The target was a bacterial GAF domain-containing protein.

Target sequence: MFHTVTYDGTREEQYGTVIRQLEALIEDEPNAIANLANASALLAQFLADINWAGFYLLDEQGLVLGPFQGLPACVRIPVGRGVCGTAAERKETMLVPDVHAFPGHIACDAASQSEIVVPLLTADGRLIGVLDIDSPILNRFDDIDRVQLERFAAVLSARLG

Starting minibinder sequence: EEYYRFSKAEIERYAKEFEAARAEWAKEMKRQGYSKKEIGEKFIDFIDDFYDNFVEKLKKERQ

The predicted pose of the binder on its target:
Amino acid sequence: MFHTVTYDGTREEQYGTVIRQLEALIEDEPNAIANLANASALLAQFLADINWAGFYLLDEQGLVLGPFQGLPACVRIPVGRGVCGTAAERKETMLVPDVHAFPGHIACDAASQSEIVVPLLTADGRLIGVLDIDSPILNRFDDIDRVQLERFAAVLSARLG
Amino acid sequence: EEYYRFSKAEIERYAKEFEAARAEWAKEMKRQGYSKKEIGEKFIDFIDDFYDNFVEKLKKERQ
């Protein structure tokens, strides 16, 4: 039987705890796949009302599916296409209240209604990939999620890059 | 009481100031000749310090 994991405090304090957990998990592990796998599991454990949390990694042909939690997803996404491809192209967080209103949306999971995609940027600004989180609820992600997931992604990227 | 909660304007300010600070920090790390591994480790500290300092700045401004 698994214990339910709970986090105390304000949302910002809870994210602080999650980010410290991430830092501890990645501190002595050089393998990118392991760190991305743990990062996706940590987010899936922490975030309520999501149906997907994972990564797409940049290669010479675009974004390719990395470690994730959720149902099977699109394997490859061209840069500039969909929410993930747009985040990669712009090197900016895409906070999307309604994925069906997003021009060029790629529906990898029919249940997804809202999405946040955060670029994984190294200290020198090089794009490694994106963090992608979907929810079956409209407007699931807000400005608190944006700030804190950008911190989370930056910490992870510091280890990856 | 909610010193860590940013307004929408403060969120945009945080993102803009972070990017500017990161760019200057990265130039300095390259100039000093740190290895890629060392920069990654130091960047985690930079991220944490920047966030904490930004929160402290907001506390002073809100007084």

All structures and binding outcomes here were computed, and none was measured experimentally.

## Candidate 1: Arg5 and Gly40

Arg5Lys changed a binder loop residue that grazed target Glu12 and Ile144, and Gly40Lys changed a helix 2 residue near target Ala158. The pair was predicted to be very harmful relative to the starting design, which remained the parent sequence (the best so far). No reliable binding arrangement emerged. Lysine may have been too large for glycine's space, but neither mutation was tested alone.

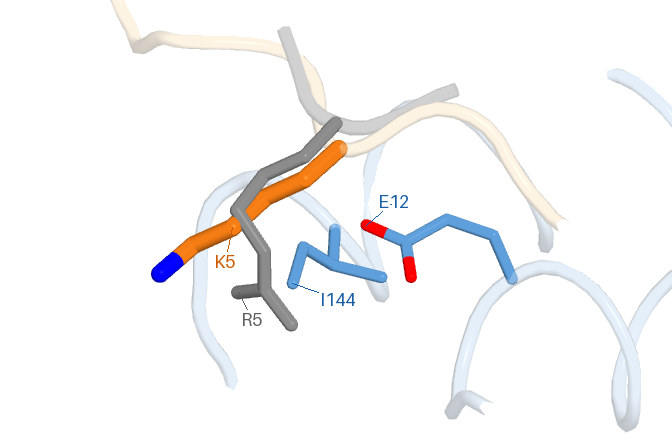
Arg5Lys overlaid on the parent pose near target Glu12 and Ile144, with the old side chain gray, the new one orange and target residues blue. The close-ups each come from a single predicted structure, whose polar contacts are dashed; the discussion ignores those that don't recur across predictions.

## Candidate 2: Glu12, Phe43 and Ile44

Glu12Arg, in helix 1, replaced a residue that brushed target Arg146. In helix 2, Phe43Gln and Ile44Phe altered residues that both rested on target Ala158, with Phe43 also meeting Ala123 and Ile44 meeting Glu23 and Val155. By the model, this candidate was far less likely to bind, and its placement was uncertain. Charge repulsion, lost hydrophobic contact or crowding could each have contributed.

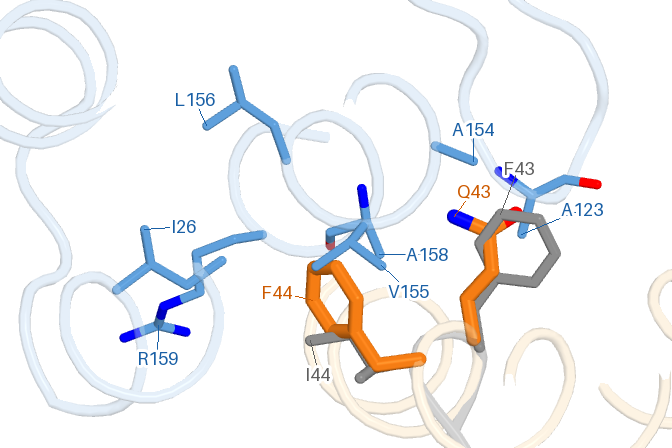
Ile44Phe and Phe43Gln overlaid on the parent pose near target Ala123, Val155 and Ala158.

## Candidate 3: Arg5 and Tyr14

Arg5Glu reversed a charge near target Glu12 and Ile144, while Tyr14Phe removed the hydroxyl from a helix 1 ring lying against target Val147. Predicted binding was much weaker. Phe14 still met Val147 and Glu5 leaned on Ile144, so the contacts offered little explanation, though Glu12 may have repelled the new acid.

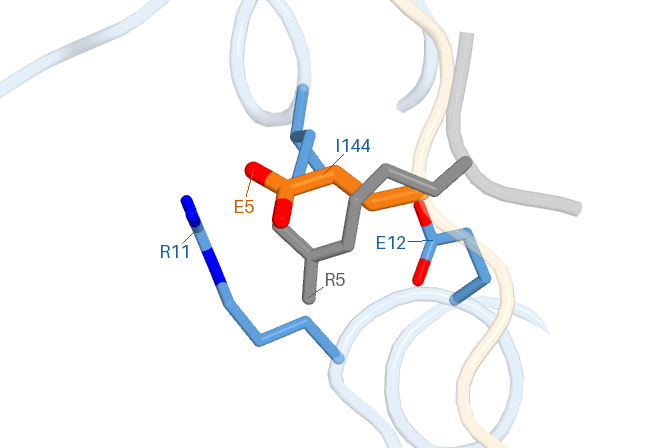
Arg5Glu with target Arg11, Glu12 and Ile144.

## Candidate 4: Ile11

Ile11Val shortened a helix 1 side chain that contacted target Asp143 and Val147. It was predicted to be helpful, and this candidate became the parent sequence. Val11 kept those partners and added Arg146, although binder Trp25 and Lys36 loosened from target Ala123 and Gly161, respectively. The smaller side chain may have let this end of the helix settle closer.

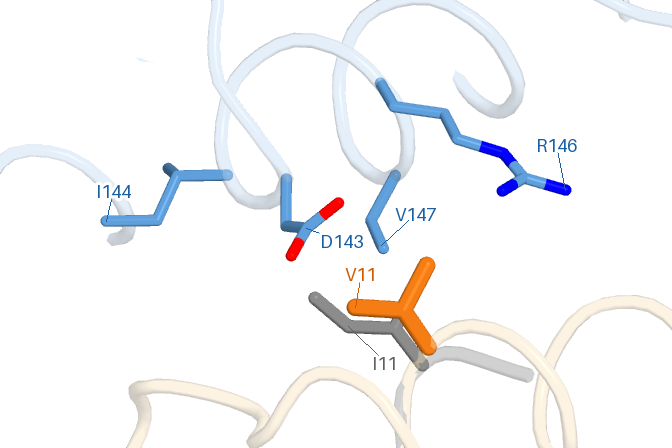
Ile11Val with target Asp143, Ile144, Arg146 and Val147.

## Candidate 5: Glu2, Trp25 and Asp48

Glu2Asp changed a loop residue with no lasting target contact, Trp25Phe shrank a helix 1 ring skimming target Ala123, and Asp48Arg replaced a helix 2 acid close to target Glu23. The candidate was predicted to bind more tightly, so all three mutations entered the parent sequence. Phe25 nestled against Ala123, Arg48 formed a salt bridge with Glu23, and binder Ala26 reached target Asp124; Asp2 stayed uninvolved. Either the ring's fit or the charge pairing could have helped.

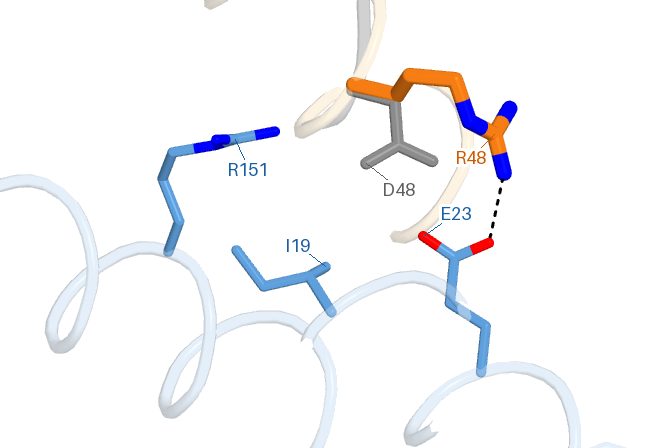
Asp48Arg with target Ile19, Glu23 and Arg151.

## Candidate 6: Gly40, Phe43 and Ile47

Gly40Tyr, Phe43Met and Ile47Met all lay in helix 2. Gly40 had grazed target Ala158, Phe43 had covered Ala123 and Ala158, and Ile47 had sat against Ala154 and Val155. The combination was predicted to be severely harmful, and the model found no dependable pose. Methionine is hydrophobic too, so shape may have mattered, or tyrosine may simply not have fitted.

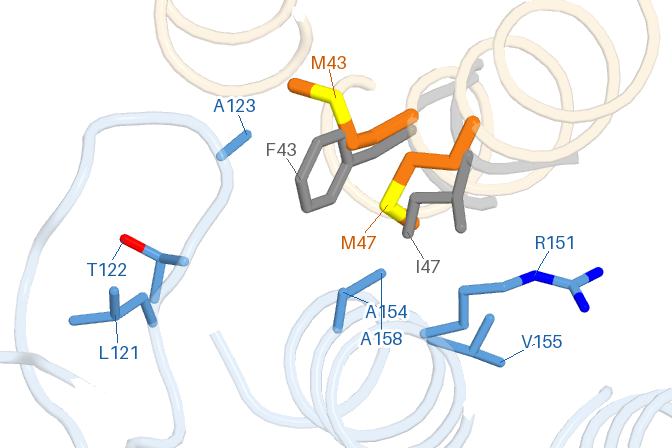
Ile47Met and Phe43Met overlaid on the parent pose near target Ala123, Ala154, Val155 and Ala158.

## Candidate 7: Lys8, Val11 and Phe43

Lys8Leu replaced the helix 1 salt-bridge partner of target Asp143. Val11Ile restored the larger residue beside target Asp143, Arg146 and Val147, and Phe43Met removed the ring over Ala123 and Ala158. Binding became far less likely by the model, which could not place the binder with confidence. Losing a charge pair while reshaping hydrophobic contacts was a plausible cause.

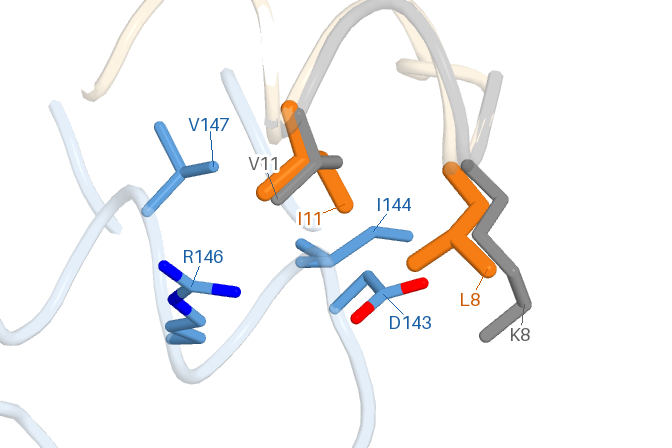
Val11Ile and Lys8Leu overlaid on the parent pose near target Asp143, Arg146 and Val147.

## Candidate 8: Tyr4 and Lys8

Tyr4His altered a loop residue lightly touching target Glu12, and Lys8His altered the lysine paired with target Asp143. The mutations were predicted to be harmless but no improvement, and were not kept. His4 still brushed Glu12, His8 lay against Asp143 and hydrogen-bonded to it, and binder Lys36 regained target Gly161. A polar partner for Asp143 seemed sufficient without a salt bridge.

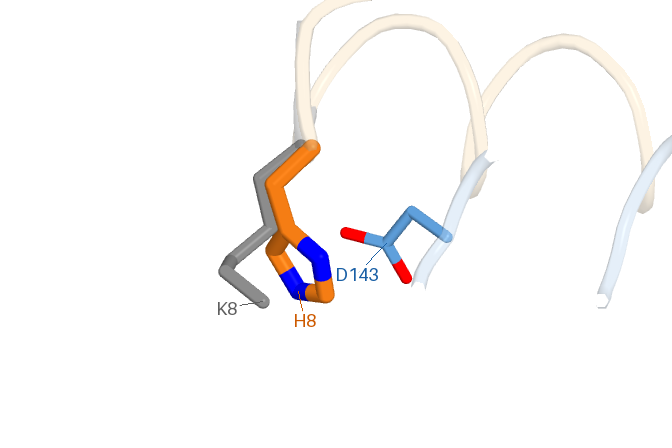
Lys8His with target Asp143.

## Candidate 9: Arg5 and Val11

Arg5Glu replaced an arginine now resting on target Ile144, and Val11Ile enlarged the residue meeting target Asp143, Arg146 and Val147. This candidate was predicted to bind more weakly. Glu5 only skimmed Glu12 and Ile144, and Ile11 lacked the Arg146 contact. The result agreed with the earlier preference for valine, though the acid may have shared the blame.

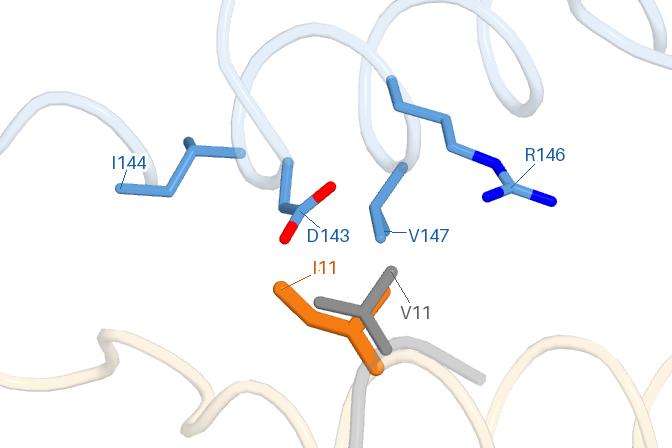
Val11Ile with target Asp143, Ile144, Arg146 and Val147.

## Candidate 10: Tyr51

Tyr51Glu replaced a helix 2 ring that lay against target Arg151 and hydrogen-bonded to Gln148. On its own, it was predicted to be very harmful. Yet Glu51 retained both interactions and added a salt bridge with Arg151, so the contacts did not account for the loss. Perhaps a broad aromatic face suited arginine better than a carboxylate, which is costly to strip of water.

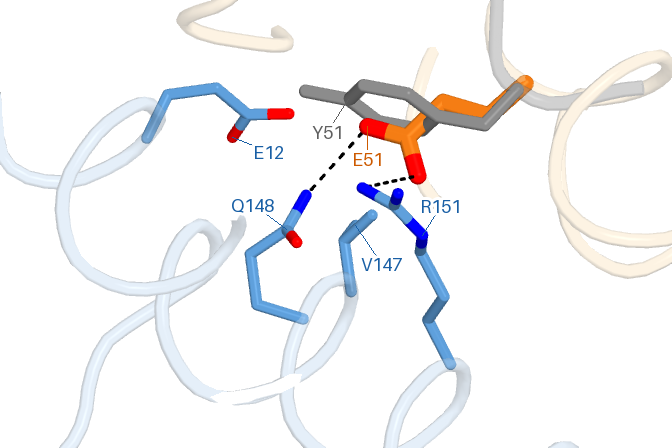
Tyr51Glu with target Glu12, Val147, Gln148 and Arg151.

## Candidate 11: Ala26, Lys36 and Glu41

Ala26Glu changed a helix 1 residue touching target Asp124. In helix 2, Lys36Val replaced a residue grazing target Gly161, and Glu41Asp one without a regular partner. The model rated binding much less likely and gave no trustworthy arrangement. Glu26 may have been repelled by Asp124, and valine and aspartate may have destabilized the helix.

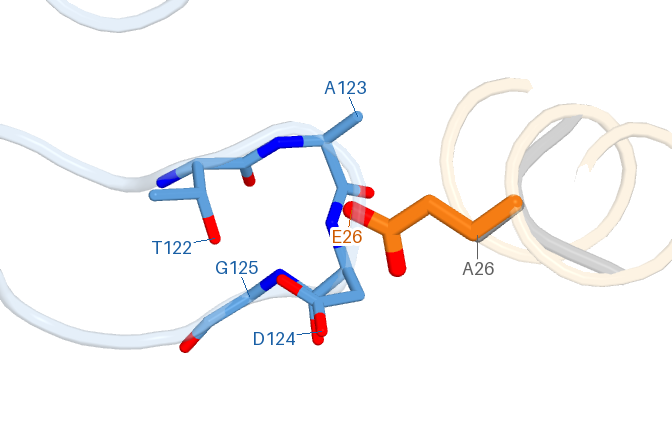
Ala26Glu overlaid on the parent pose near target Thr122, Ala123, Asp124 and Gly125.

## Candidate 12: Tyr14, Gly40 and Ile44

Tyr14Thr removed the ring against target Val147. Gly40Ile added bulk near target Ala158, as did Ile44Phe, where isoleucine had also met Glu23 and Val155. Much weaker binding was predicted, with no well-defined pose. Enlarging residues a helical turn apart may have pushed helix 2 off the target, while threonine probably covered Val147 poorly.

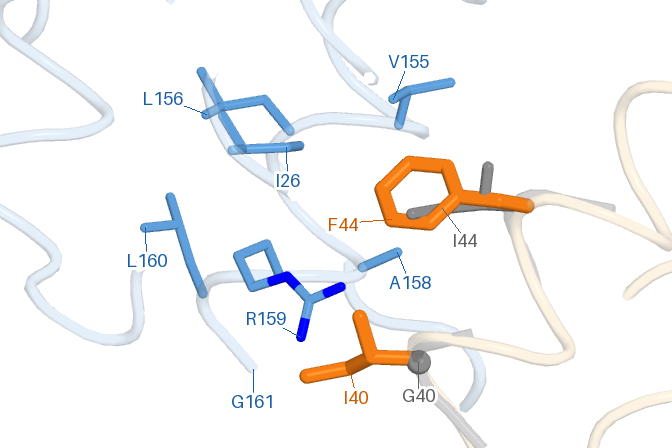
Ile44Phe and Gly40Ile overlaid on the parent pose near target Ile26, Val155, Ala158 and Arg159.

## Candidate 13: Arg5, Phe43 and Tyr51

Arg5Phe replaced the contact with target Ile144, Phe43Glu the ring over Ala123 and Ala158, and Tyr51Asn the partner of Gln148 and Arg151. Together they were predicted to be highly harmful, leaving the binder's position unresolved. Putting a charge on a nonpolar patch and again losing Tyr51 were both likely liabilities.

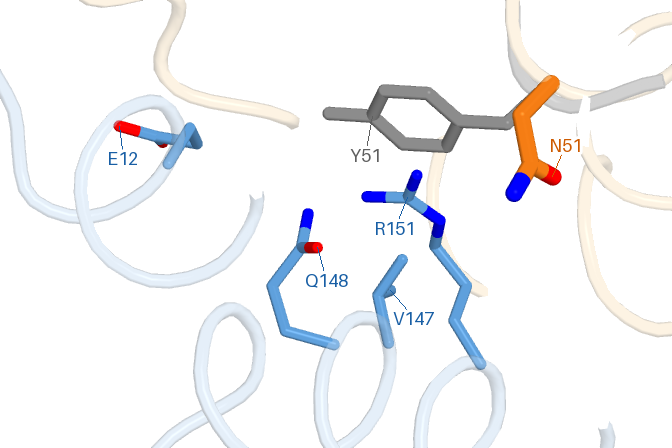
Tyr51Asn overlaid on the parent pose near target Glu12, Val147, Gln148 and Arg151.

## Candidate 14: Ala23 and Arg48

Ala23Val changed a helix 1 residue with no consistent target contact, and Arg48Asp returned the salt-bridge partner of target Glu23 to its original acid. By the model, this candidate was more likely to bind, and it became the parent sequence. Binder Val23 gained no partner and Asp48 again sat near a like charge, so the contacts left the gain unexplained. The salt bridge was apparently dispensable.

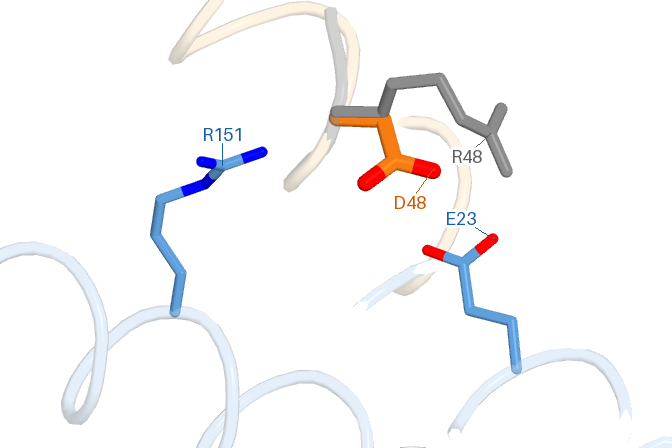
Arg48Asp with target Glu23 and Arg151.

## Candidate 15: Glu1

Glu1Gln neutralized the binder's N-terminal side chain, which had formed a salt bridge with target Arg20. Predicted binding was essentially unchanged, and the parent sequence stood. Gln1 merely brushed Arg20, suggesting that this charge pair at the chain's end contributed little.

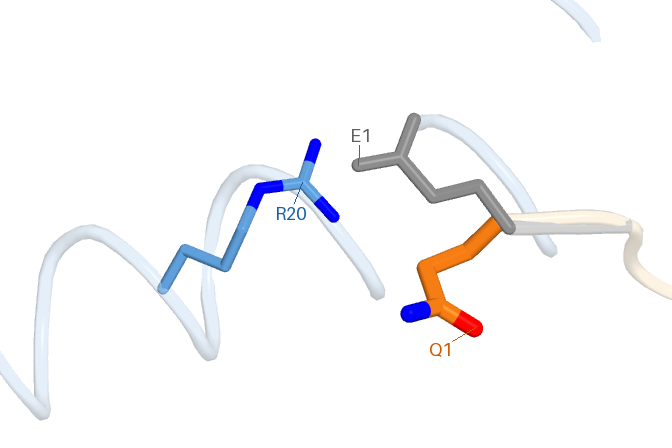
Glu1Gln with target Arg20.

## Candidate 16: Glu1, Gly40 and Ile44

Glu1Gln, at the residue paired with target Arg20, was combined with Gly40Lys near target Ala158 and Ile44Glu against Glu23, Val155 and Ala158. The candidate was predicted to bind far more weakly. The binder adopted a different pose in which none of the new residues held a target contact. Since Glu1Gln alone had made little difference, the charges introduced facing a largely nonpolar patch were the likelier cause.

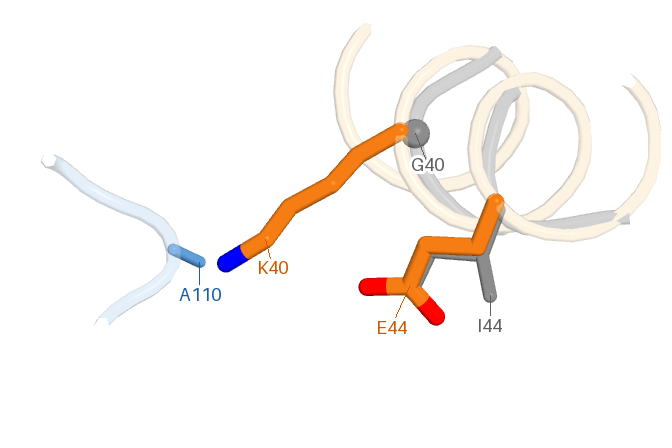
Ile44Glu and Gly40Lys, with the parent binder overlaid on the new pose and target Ala110 drawn.

## What the predictions favored

Candidate 14 was the best overall, carrying Glu2Asp, Ile11Val, Ala23Val and Trp25Phe. It was predicted to bind much more tightly than the starting design, with a confidently modelled interface.

Final sequence: EDYYRFSKAEVERYAKEFEAARVEFAKEMKRQGYSKKEIGEKFIDFIDDFYDNFVEKLKKERQ

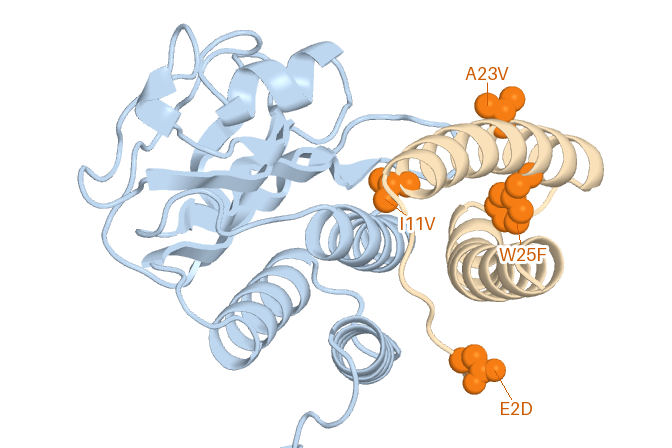
The final complex, with the target pale blue, the binder pale orange and side chains that differ from the start as orange spheres.

The predictions favored hydrophobic coverage of two target patches. Binder Phe6, Val11 and Tyr14 gathered around target Val147, with valine preferred to isoleucine at position 11. Binder Phe43, Ile44 and Ile47 covered target Ala123, Ala154, Val155 and Ala158, while Phe25 and Arg22 also engaged Ala123, the arginine through a hydrogen bond to its backbone. Between the patches, tyrosine was strongly preferred to glutamate at binder position 51, facing target Gln148 and Arg151.

At the edges, binder Arg5 and Glu12 formed salt bridges with target Glu12 and Arg146, respectively, and position 8 accepted lysine or histidine. The charge pairs at binder positions 1 and 48 appeared optional. The changes to avoid were losing Tyr51 and, on evidence only from combined mutations, replacing Arg5, Tyr14, Phe43 or Ile44, or putting a large side chain in place of Gly40.